User: The target is a glycosyltransferase family 2 protein from Verrucomicrobiota.

Target sequence: MLFPLSISIISCNEEANIARCLKSAADLAEEIVVVDSGSKDRTREVAEGFGAKVTHQDWLGHRDQKNVALGLCTRPWVLALDCDEELSPELRQSIERFFTDGSADRFDGAECNRKVWFLGRWITHGDWYPDRKLRLFRREKSKWGGSPEHDYIELAGPTMRLEGDLHHYSFPSMRRYVEKINTFSDVFLARQKAEGKRWSVGANVTRPWWRFFRAYFLRRGFLDGFPGFWIAVSTAYFAFVRYSRKFEDEVGEGK

Starting minibinder: MLRIKDPYRDEEYDDDPDIRVYSVEVIDLDTGEEFYVYVNFTGKDVDVDDLDALAEYIEKFLYR

Predicted starting complex, target first:
């Protein structure tokens, strides 16, 4: 059944991922918009095979690229998907109910949980789940906002929560995940300095421990097996590094 | 007039716990309607632990 819905996707070199994505969702929407930033593989051809309108736009960064795609959508509702995402059967059914049970007249958007495939399993506990995303929304009331690293849909209106998970397949490698530690630490340090906060050994010890304890025990990361443990350790490590770099900066100021 | 039912913090992978994008459940005390608001507080001067301030911010956000 086709709904008054545009699917909005940005892409680059995602031929296998976009096939899976569109297979899960394409037949729900009257319109499929794909903004491609220069694929060298069959990404565009695969998308066109699902009936997508594919437009080229040189890479502008995530937020601005997504706003180009959003601006090309012509239907009242938008379903924003990343190429490496797939609607679960339950989430698909929940979207169908949204359009048939009167929810589309009561709400301006709908949120869903997102789960990631990591180290051979779905992650459904700890700090990486439910990872709530606003992905179904009224076109005219929404835009992508936020920062270069944290683009978010801005929607000033009531939302509801859909049932079922959005599947997320592309985890950046552990190497790339760890590389982000310095970028996010830079942001943390700048904010701490702006707020006048000083390093303390107490924070450098207790914040990493709290992050581990919350992720692994309170948020039940242990139910995700070794991947759940790894996530809890890595979260604690990020906290440890950022507070340690705060100490390093304050000692360096004393020179 | 809105009342916060269950403030909620939406965290991404490997993100700083100070990320301030939330899915917040609210009730409109005038109508009794319950719903969520998806809101980004990053860089905003609002204390998410002060529920009255949070409700005020969300009210302005929705009805600006």
């Amino acid at each position: 059944m086709l709904f008054p819905l545009s699917i909005s996707i940005i892409s680059c070199n995602e031929e296998a991922n976009i096939a899976r994505c569109l297979k899960s969702a394409a037949d729900l929407a009257e319109e499929i918009v794909v903004v491609d930033s220069g694929s060298k593989d069959r990404t565009r051809e695969v998308a066109e095979g699902f009936g997508a309108k594919v437009t080229h736009q040189d890479w502008l960064g995530h937020r601005d690229q997504k706003n180009v795609a959003l601006g090309l959508c012509t239907r009242p509702w938008v379903l924003a998907l990343d190429c490496d995402e797939e609607l679960s059967p339950e989430l698909r059914q929940s979207i169908e109910r949204f359009f048939t049970d009167g929810s589309a007249d009561r709400f301006d958007g709908a949120e869903c949980n997102r789960k990631v495939w990591f180290l051979g399993r779905w992650i459904t506990h700890g700090d990486w789940y439910p990872d709530r995303k606003l992905r179904l929304f009224r076109r005219e009331k929404s835009k992508w906002g936020g920062s270069p690293e944290h683009d978010y849909i801005e929607l000033a209106g009531p939302t509801m929560r859909l049932e079922g998970d959005l599947h997320h397949y592309s985890f950046p490698s552990m190497r790339r995940y760890v590389e982000k530690i310095n970028t996010f630490s830079d942001v943390f340090l700048a904010r701490q300095k702006a707020e006048g906060k000083r390093w303390s050994v107490g924070a450098n010890v207790t914040r990493p421990w709290w992050r581990f304890f919350r992720a692994y025990f309170l948020r039940r990361g242990f139910l995700d097996g070794f991947p759940g443990f790894w996530i809890a350790v890595s979260t604690a490590y990020f906290a440890f590094v950022r507070y340690s770099r705060k100490f390093e900066d304050e000692v360096g100021e004393g020179k | 007039m809105l009342r916060i039912k269950d403030p909620y913090r939406d965290e991404e992978y490997d993100d700083d716990p100070d990320i301030r994008v939330y899915s917040v459940e609210v009730i409109d005390l005038d109508t009794g309607e319950e719903f969520y608001v998806y809101v980004n507080f990053t860089g905003k001067d609002v204390d998410v632990d002060d529920l009255d301030a949070l409700a005020e911010y969300i009210e302005k956000f929705l009805y600006r």

Advisor: Every structure and binding outcome here is a computer model's prediction, not a measurement.

User: What do the binder mutations Asp16Leu and Val21Asn do?

Advisor: Predicted affinity falls sharply. Asp16 forms salt bridges with the target's Arg191 and Arg242, and Val21 rests against target Tyr152. Leucine removes the charge, asparagine makes a greasy contact polar, and the model cannot place the variant reliably. The start remains the working design.

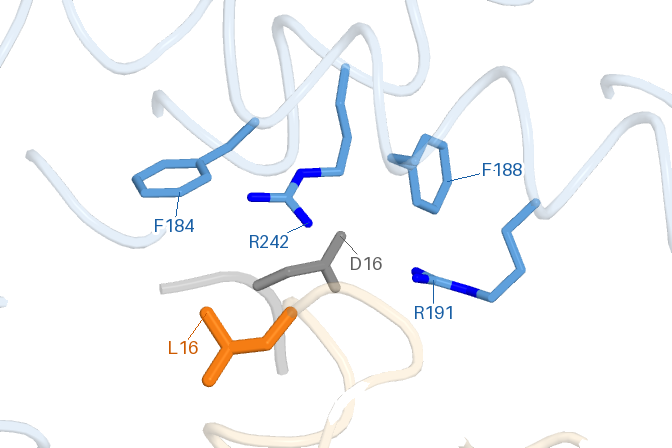
Asp16Leu, overlaid on the earlier pose, with the old side chain gray, the new one orange, and target residues including Arg191 and Arg242 blue. Each close-up shows one of several predicted models, with close polar atoms joined by dashes; only those that persist from model to model count as bonds in the text.

User: And Tyr36Phe with Val37Ala?

Advisor: This pair scores below the working design. Phe36 keeps the backbone hydrogen bonds to target Thr159 and still lies against Met160 and Arg161, but loses tyrosine's packing on Thr159. Binder position 37 only grazes the target either way. Trimming both side chains may loosen this strand's fit.

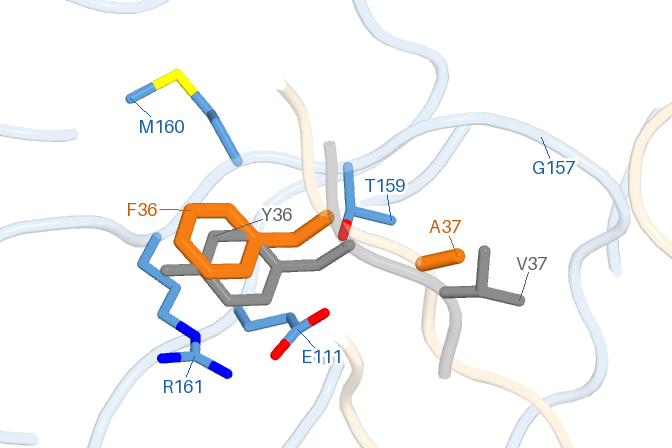
Tyr36Phe and Val37Ala beside target Thr159, Met160 and Arg161.

User: What about Ser23His with Tyr36Thr?

Advisor: The variant is predicted to bind far worse, with no dependable pose. Ser23 hydrogen-bonds to target Glu111 and Arg161, where histidine may be too bulky. Threonine, meanwhile, probably cannot cover target Thr159 through Arg161 as the tyrosine ring does.

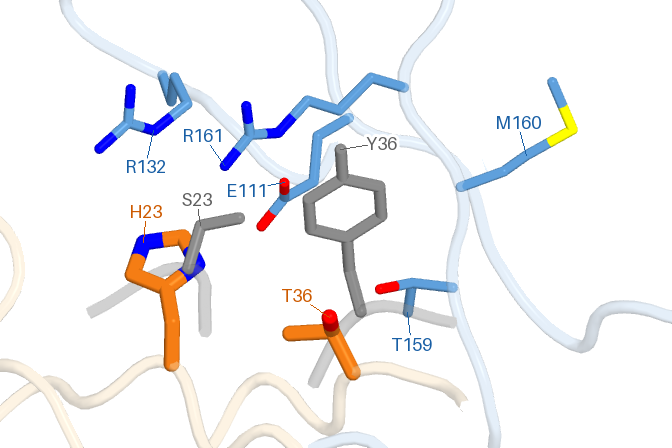
Ser23His and Tyr36Thr near target Glu111, Thr159 and Arg161.

User: How do Tyr8Glu and Asp14Glu fare?

Advisor: They come out about level in the prediction and are not kept. Tyr8 lies against target Pro130 and Arg132, while Asp14 touches target Tyr177 and pairs with Lys180. Neither glutamate holds a steady contact. The binder shifts, bringing its Asp16 against target His150, which may offset some of the loss.

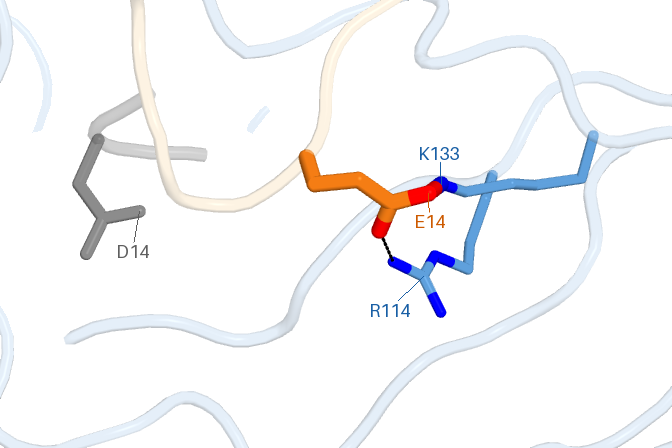
Asp14Glu near target Arg114 and Lys133, with the old binder overlaid on the new pose.

User: What happens with Glu12Phe and Asp18Tyr?

Advisor: They come out far behind in the prediction, and no reliable placement emerges. Glu12 forms a salt bridge with target Lys133, and Asp18 with target Arg191. Uncharged rings cannot replace those pairings, though either loss could dominate.

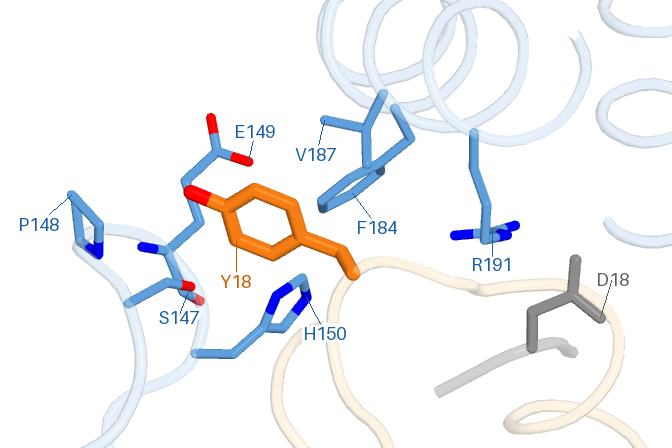
Asp18Tyr, overlaid on the earlier pose, near target His150, Phe184 and Arg191.

User: And Tyr13Val with Asp18Trp?

Advisor: Predicted affinity falls steeply, leaving the pose uncertain. Valine has less reach than Tyr13, which lies against target Val116 and Trp128. Tryptophan adds bulk to the same binder loop and removes the charge that pairs with target Arg191.

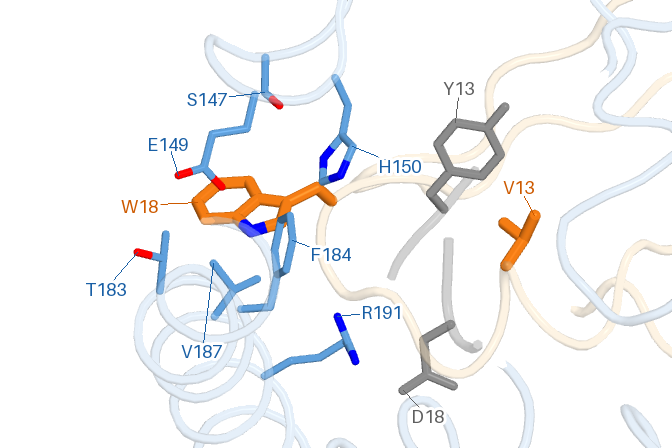
Tyr13Val and Asp18Trp, overlaid on the earlier pose, near target His150, Phe184 and Arg191.

User: What does a round with Asp10Asn and Ser23Trp give?

Advisor: It scores far below the working design, without a trustworthy pose. Asp10 hydrogen-bonds to the backbone of target Arg132, which asparagine could also do. Tryptophan seems the harsher change, putting a large ring where serine bonds to target Glu111 and Arg161.

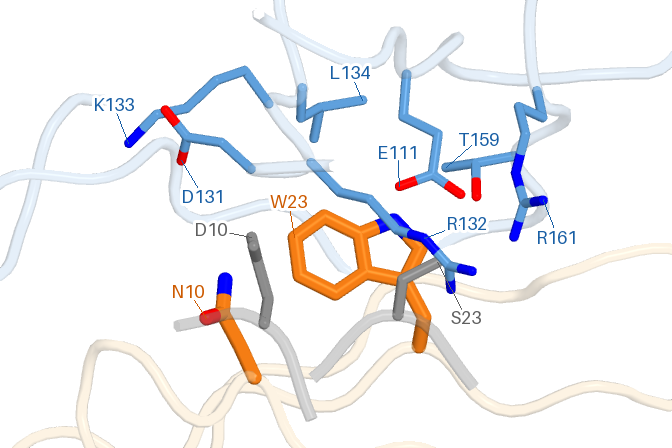
Asp10Asn and Ser23Trp among target Glu111, Asp131, Arg132 and Arg161.

User: How about Asp16Glu with Pro17Tyr?

Advisor: Predicted affinity is essentially unchanged, so the working design stays. In a shifted pose, Glu16 keeps the salt bridge to target Arg242 but not Arg191, and binder Glu12 parts from target Lys133. Proline made only glancing contacts, whereas Tyr17 settles against target Phe184, perhaps balancing those losses.

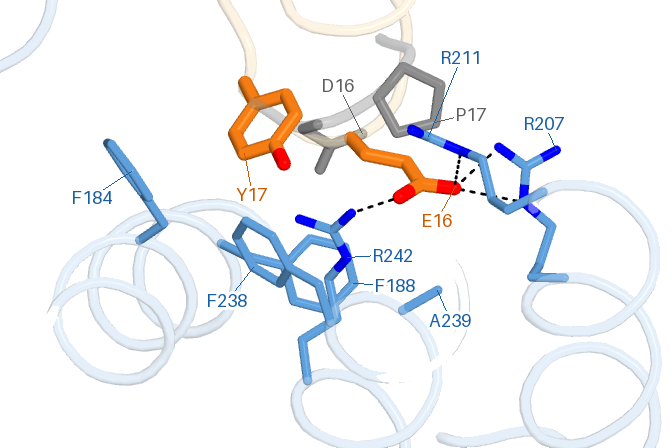
Asp16Glu and Pro17Tyr near target Phe184 and Arg242, with the old binder overlaid on the new pose.

User: And Asp16Pro with Ser23Ala?

Advisor: This variant is predicted to bind much worse and cannot be placed with confidence. Proline removes the acid facing target Arg191 and Arg242 and constrains the loop. Alanine is small but lacks serine's hydroxyl for bonding to target Glu111 and Arg161. Either could be responsible.

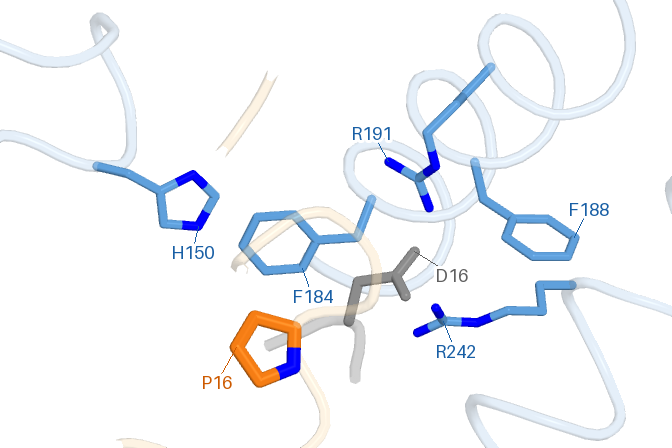
Asp16Pro, overlaid on the earlier pose, near target Arg191 and Arg242.

User: What do Ile19Met and Leu62Ala do?

Advisor: They probably come out behind in the prediction and are set aside. Met19 keeps isoleucine's contact with target His150 and also reaches Gly146 and Tyr152. However, Ala62 loses leucine's packing on target Gly157, and binder Phe61 lifts off target Leu155 and Ala156. A looser helix may outweigh the loop's gains.

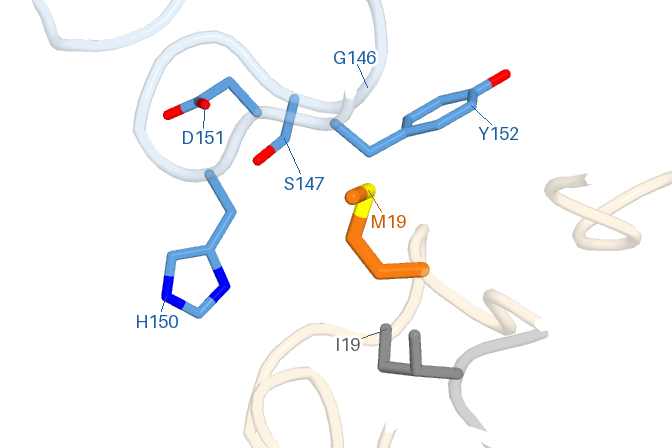
Ile19Met near target Gly146, His150 and Tyr152, with the old binder overlaid on the new pose.

User: What about Asp10Asn with Val21Ile?

Advisor: Predicted affinity rises sharply, and this becomes the working design. Asn10 keeps the hydrogen bond and packing with target Arg132 while removing a negative charge beside target Asp131. Ile21, like valine, rests on target Tyr152, but offers more nonpolar surface. Elsewhere, binder Tyr8 gains a hydrogen bond to the backbone of target Pro130, and binder Glu11 pairs with target Arg211, although binder Glu12 now sits near target Asp131.

Less repulsion and snugger packing are both plausible, and their shares cannot be separated. The result also suggests that Ser23Trp was the trouble in the earlier Asp10Asn pairing.

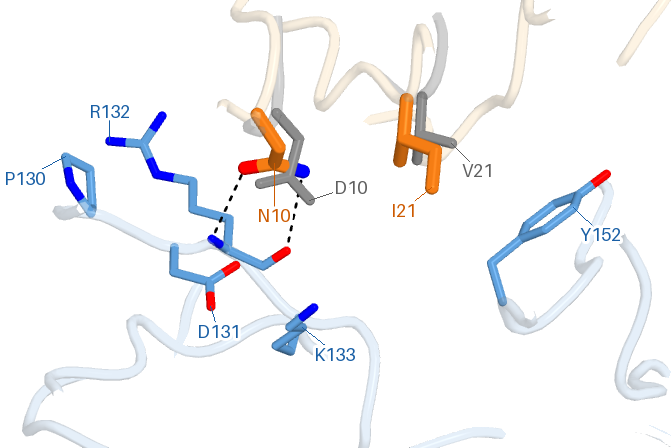
Asp10Asn and Val21Ile beside target Asp131, Arg132 and Tyr152.

User: From there, what happens with Asp16Met and Ser23Asp?

Advisor: The pair scores far below the new working design and has no dependable pose. Asp16 now lies against target His150 and Phe184 and forms a salt bridge with Arg191, which methionine cannot make. Asp23 might suit target Arg161, but would probably repel target Glu111, serine's other partner.

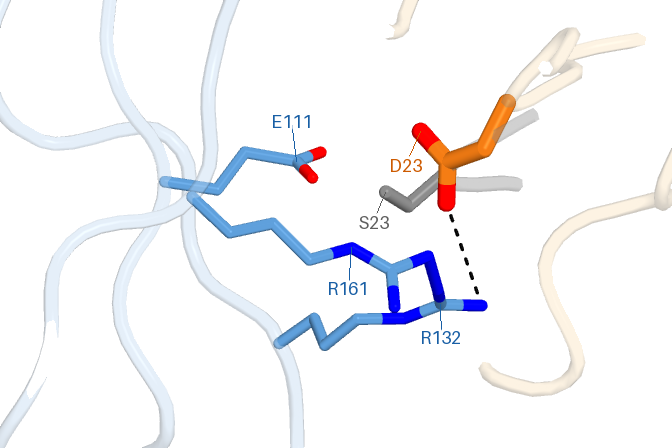
Ser23Asp near target Glu111, Arg132 and Arg161.

User: And Asp14Ala with Tyr38Leu?

Advisor: Predicted affinity falls a long way. Tyr38 nestles against target Glu111, Lys133 and Leu134 and hydrogen-bonds to the backbone of Arg132; leucine retains only the Leu134 contact. The pose shifts, and the binder's Tyr8 and Asn10 lose their hydrogen bonds to the target backbone. Ala14 has no stable contact, but Asp14 only brushed the target, so losing tyrosine is the likelier cause.

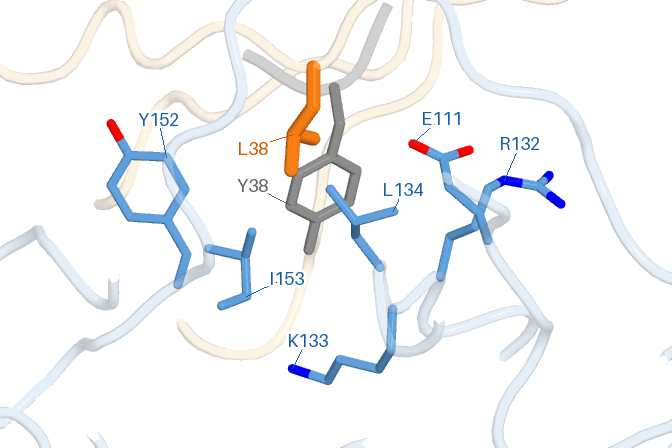
Tyr38Leu among target Glu111, Arg132, Lys133 and Leu134.

User: How do Phe35Leu and Phe61Ser fare?

Advisor: They land far behind in the prediction, with the binder's placement unresolved. Phe35, on a strand, meets target Phe107 and Pro158, while Phe61, on the helix, covers target Leu155 and Ala156. Removing both rings probably sacrifices nonpolar contact and might also unsettle the binder's fold.

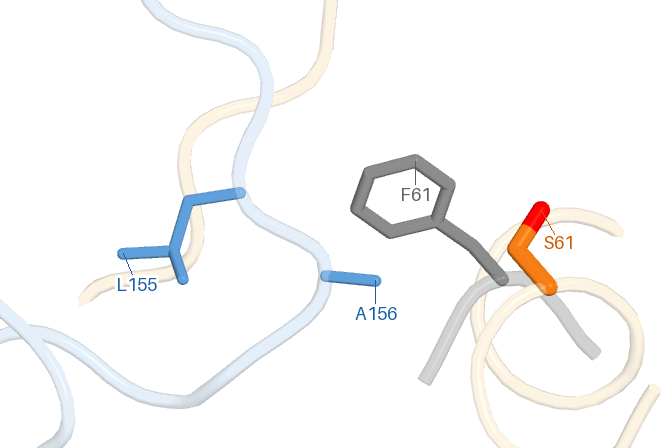
Phe61Ser, overlaid on the earlier pose, beside target Leu155 and Ala156.

User: What does a round with Tyr13Gln and Pro17Gln give?

Advisor: It is predicted to bind far worse, and no convincing pose emerges. In the working design, Tyr13 touches target Val116, Trp128, His168 and Phe171 and hydrogen-bonds to His168, while Pro17 leans on target Phe184. Flexible, polar glutamines seem a poor match for these largely aromatic surfaces.

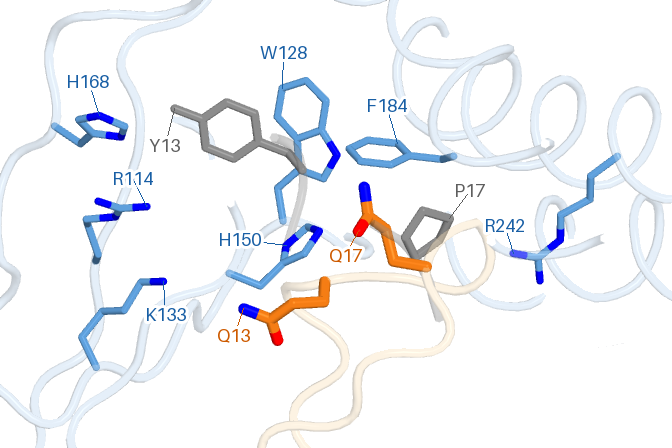
Tyr13Gln and Pro17Gln, overlaid on the earlier pose, near target Trp128, His168 and Phe184.

User: And Glu11Arg with Tyr63Gly?

Advisor: This pair comes out ahead in the prediction and becomes the working design. Glu11 formed salt bridges with target Arg211 and Arg214. Arg11 instead hydrogen-bonds to the backbone of target Gly126 and Tyr129 and lies along Asp127, Pro130, Asp131 and Arg219. Its long, positive side chain plausibly suits this acidic loop, despite the like charge of target Arg219.

Nearby, binder Glu12 gains a salt bridge with target Arg114, and binder Tyr13 trades target Val116 and Trp128 for His150. Position 63 has no lasting target contact before or after, so arginine is the likelier contributor, though it is not tested alone.

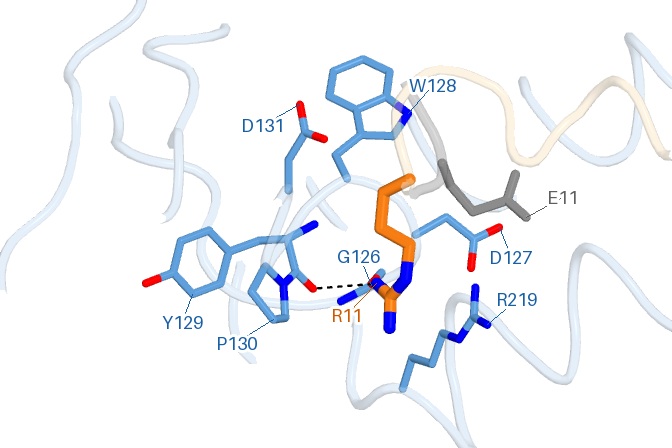
Glu11Arg beside target Gly126, Asp127, Tyr129, Asp131 and Arg219.

User: Which design is best overall?

Advisor: The one carrying Asp10Asn, Glu11Arg, Val21Ile and Tyr63Gly, which is predicted to bind far better than the start.

Its sequence: MLRIKDPYRNREYDDDPDIRIYSVEVIDLDTGEEFYVYVNFTGKDVDVDDLDALAEYIEKFLGR

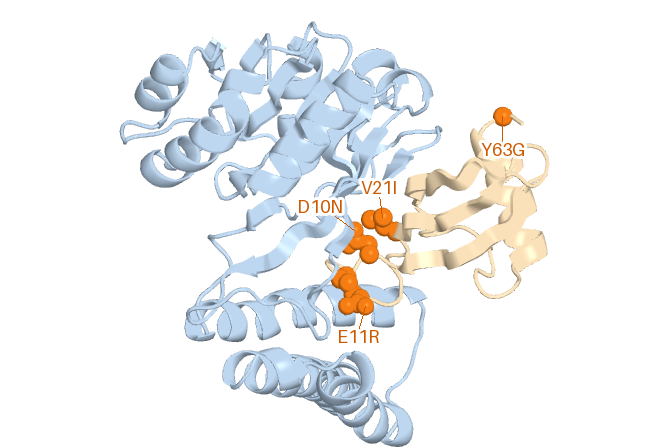
The whole final complex, with the target pale blue, the binder pale orange, and side chains that differ from the start as orange spheres.

User: What does this target want from a binder?

Advisor: Because the mutations come in pairs, preferences at single positions are inferences. On the binder's strands, the predictions favor isoleucine at 21 against target Tyr152, a small hydroxyl at 23 for target Glu111 and Arg161, and tyrosines at 36 and 38 along target Thr159 to Arg161 and Arg132 to Leu134. The binder's Phe35, Phe61 and Leu62 add nonpolar cover around target Leu155 to Pro158.

In the binder's loop, they favor a neutral amide at 10 and arginine at 11 near target Asp131, an aromatic ring at 13, and acids at 12, 16 and 18 facing target Lys133 and Arg191. Positions 8 and 14 appear more tolerant. The predictions argue against replacing Ser23, shrinking the rings at 13, 35, 36, 38 and 61, or trading the acids at 12, 16 and 18 for uncharged side chains.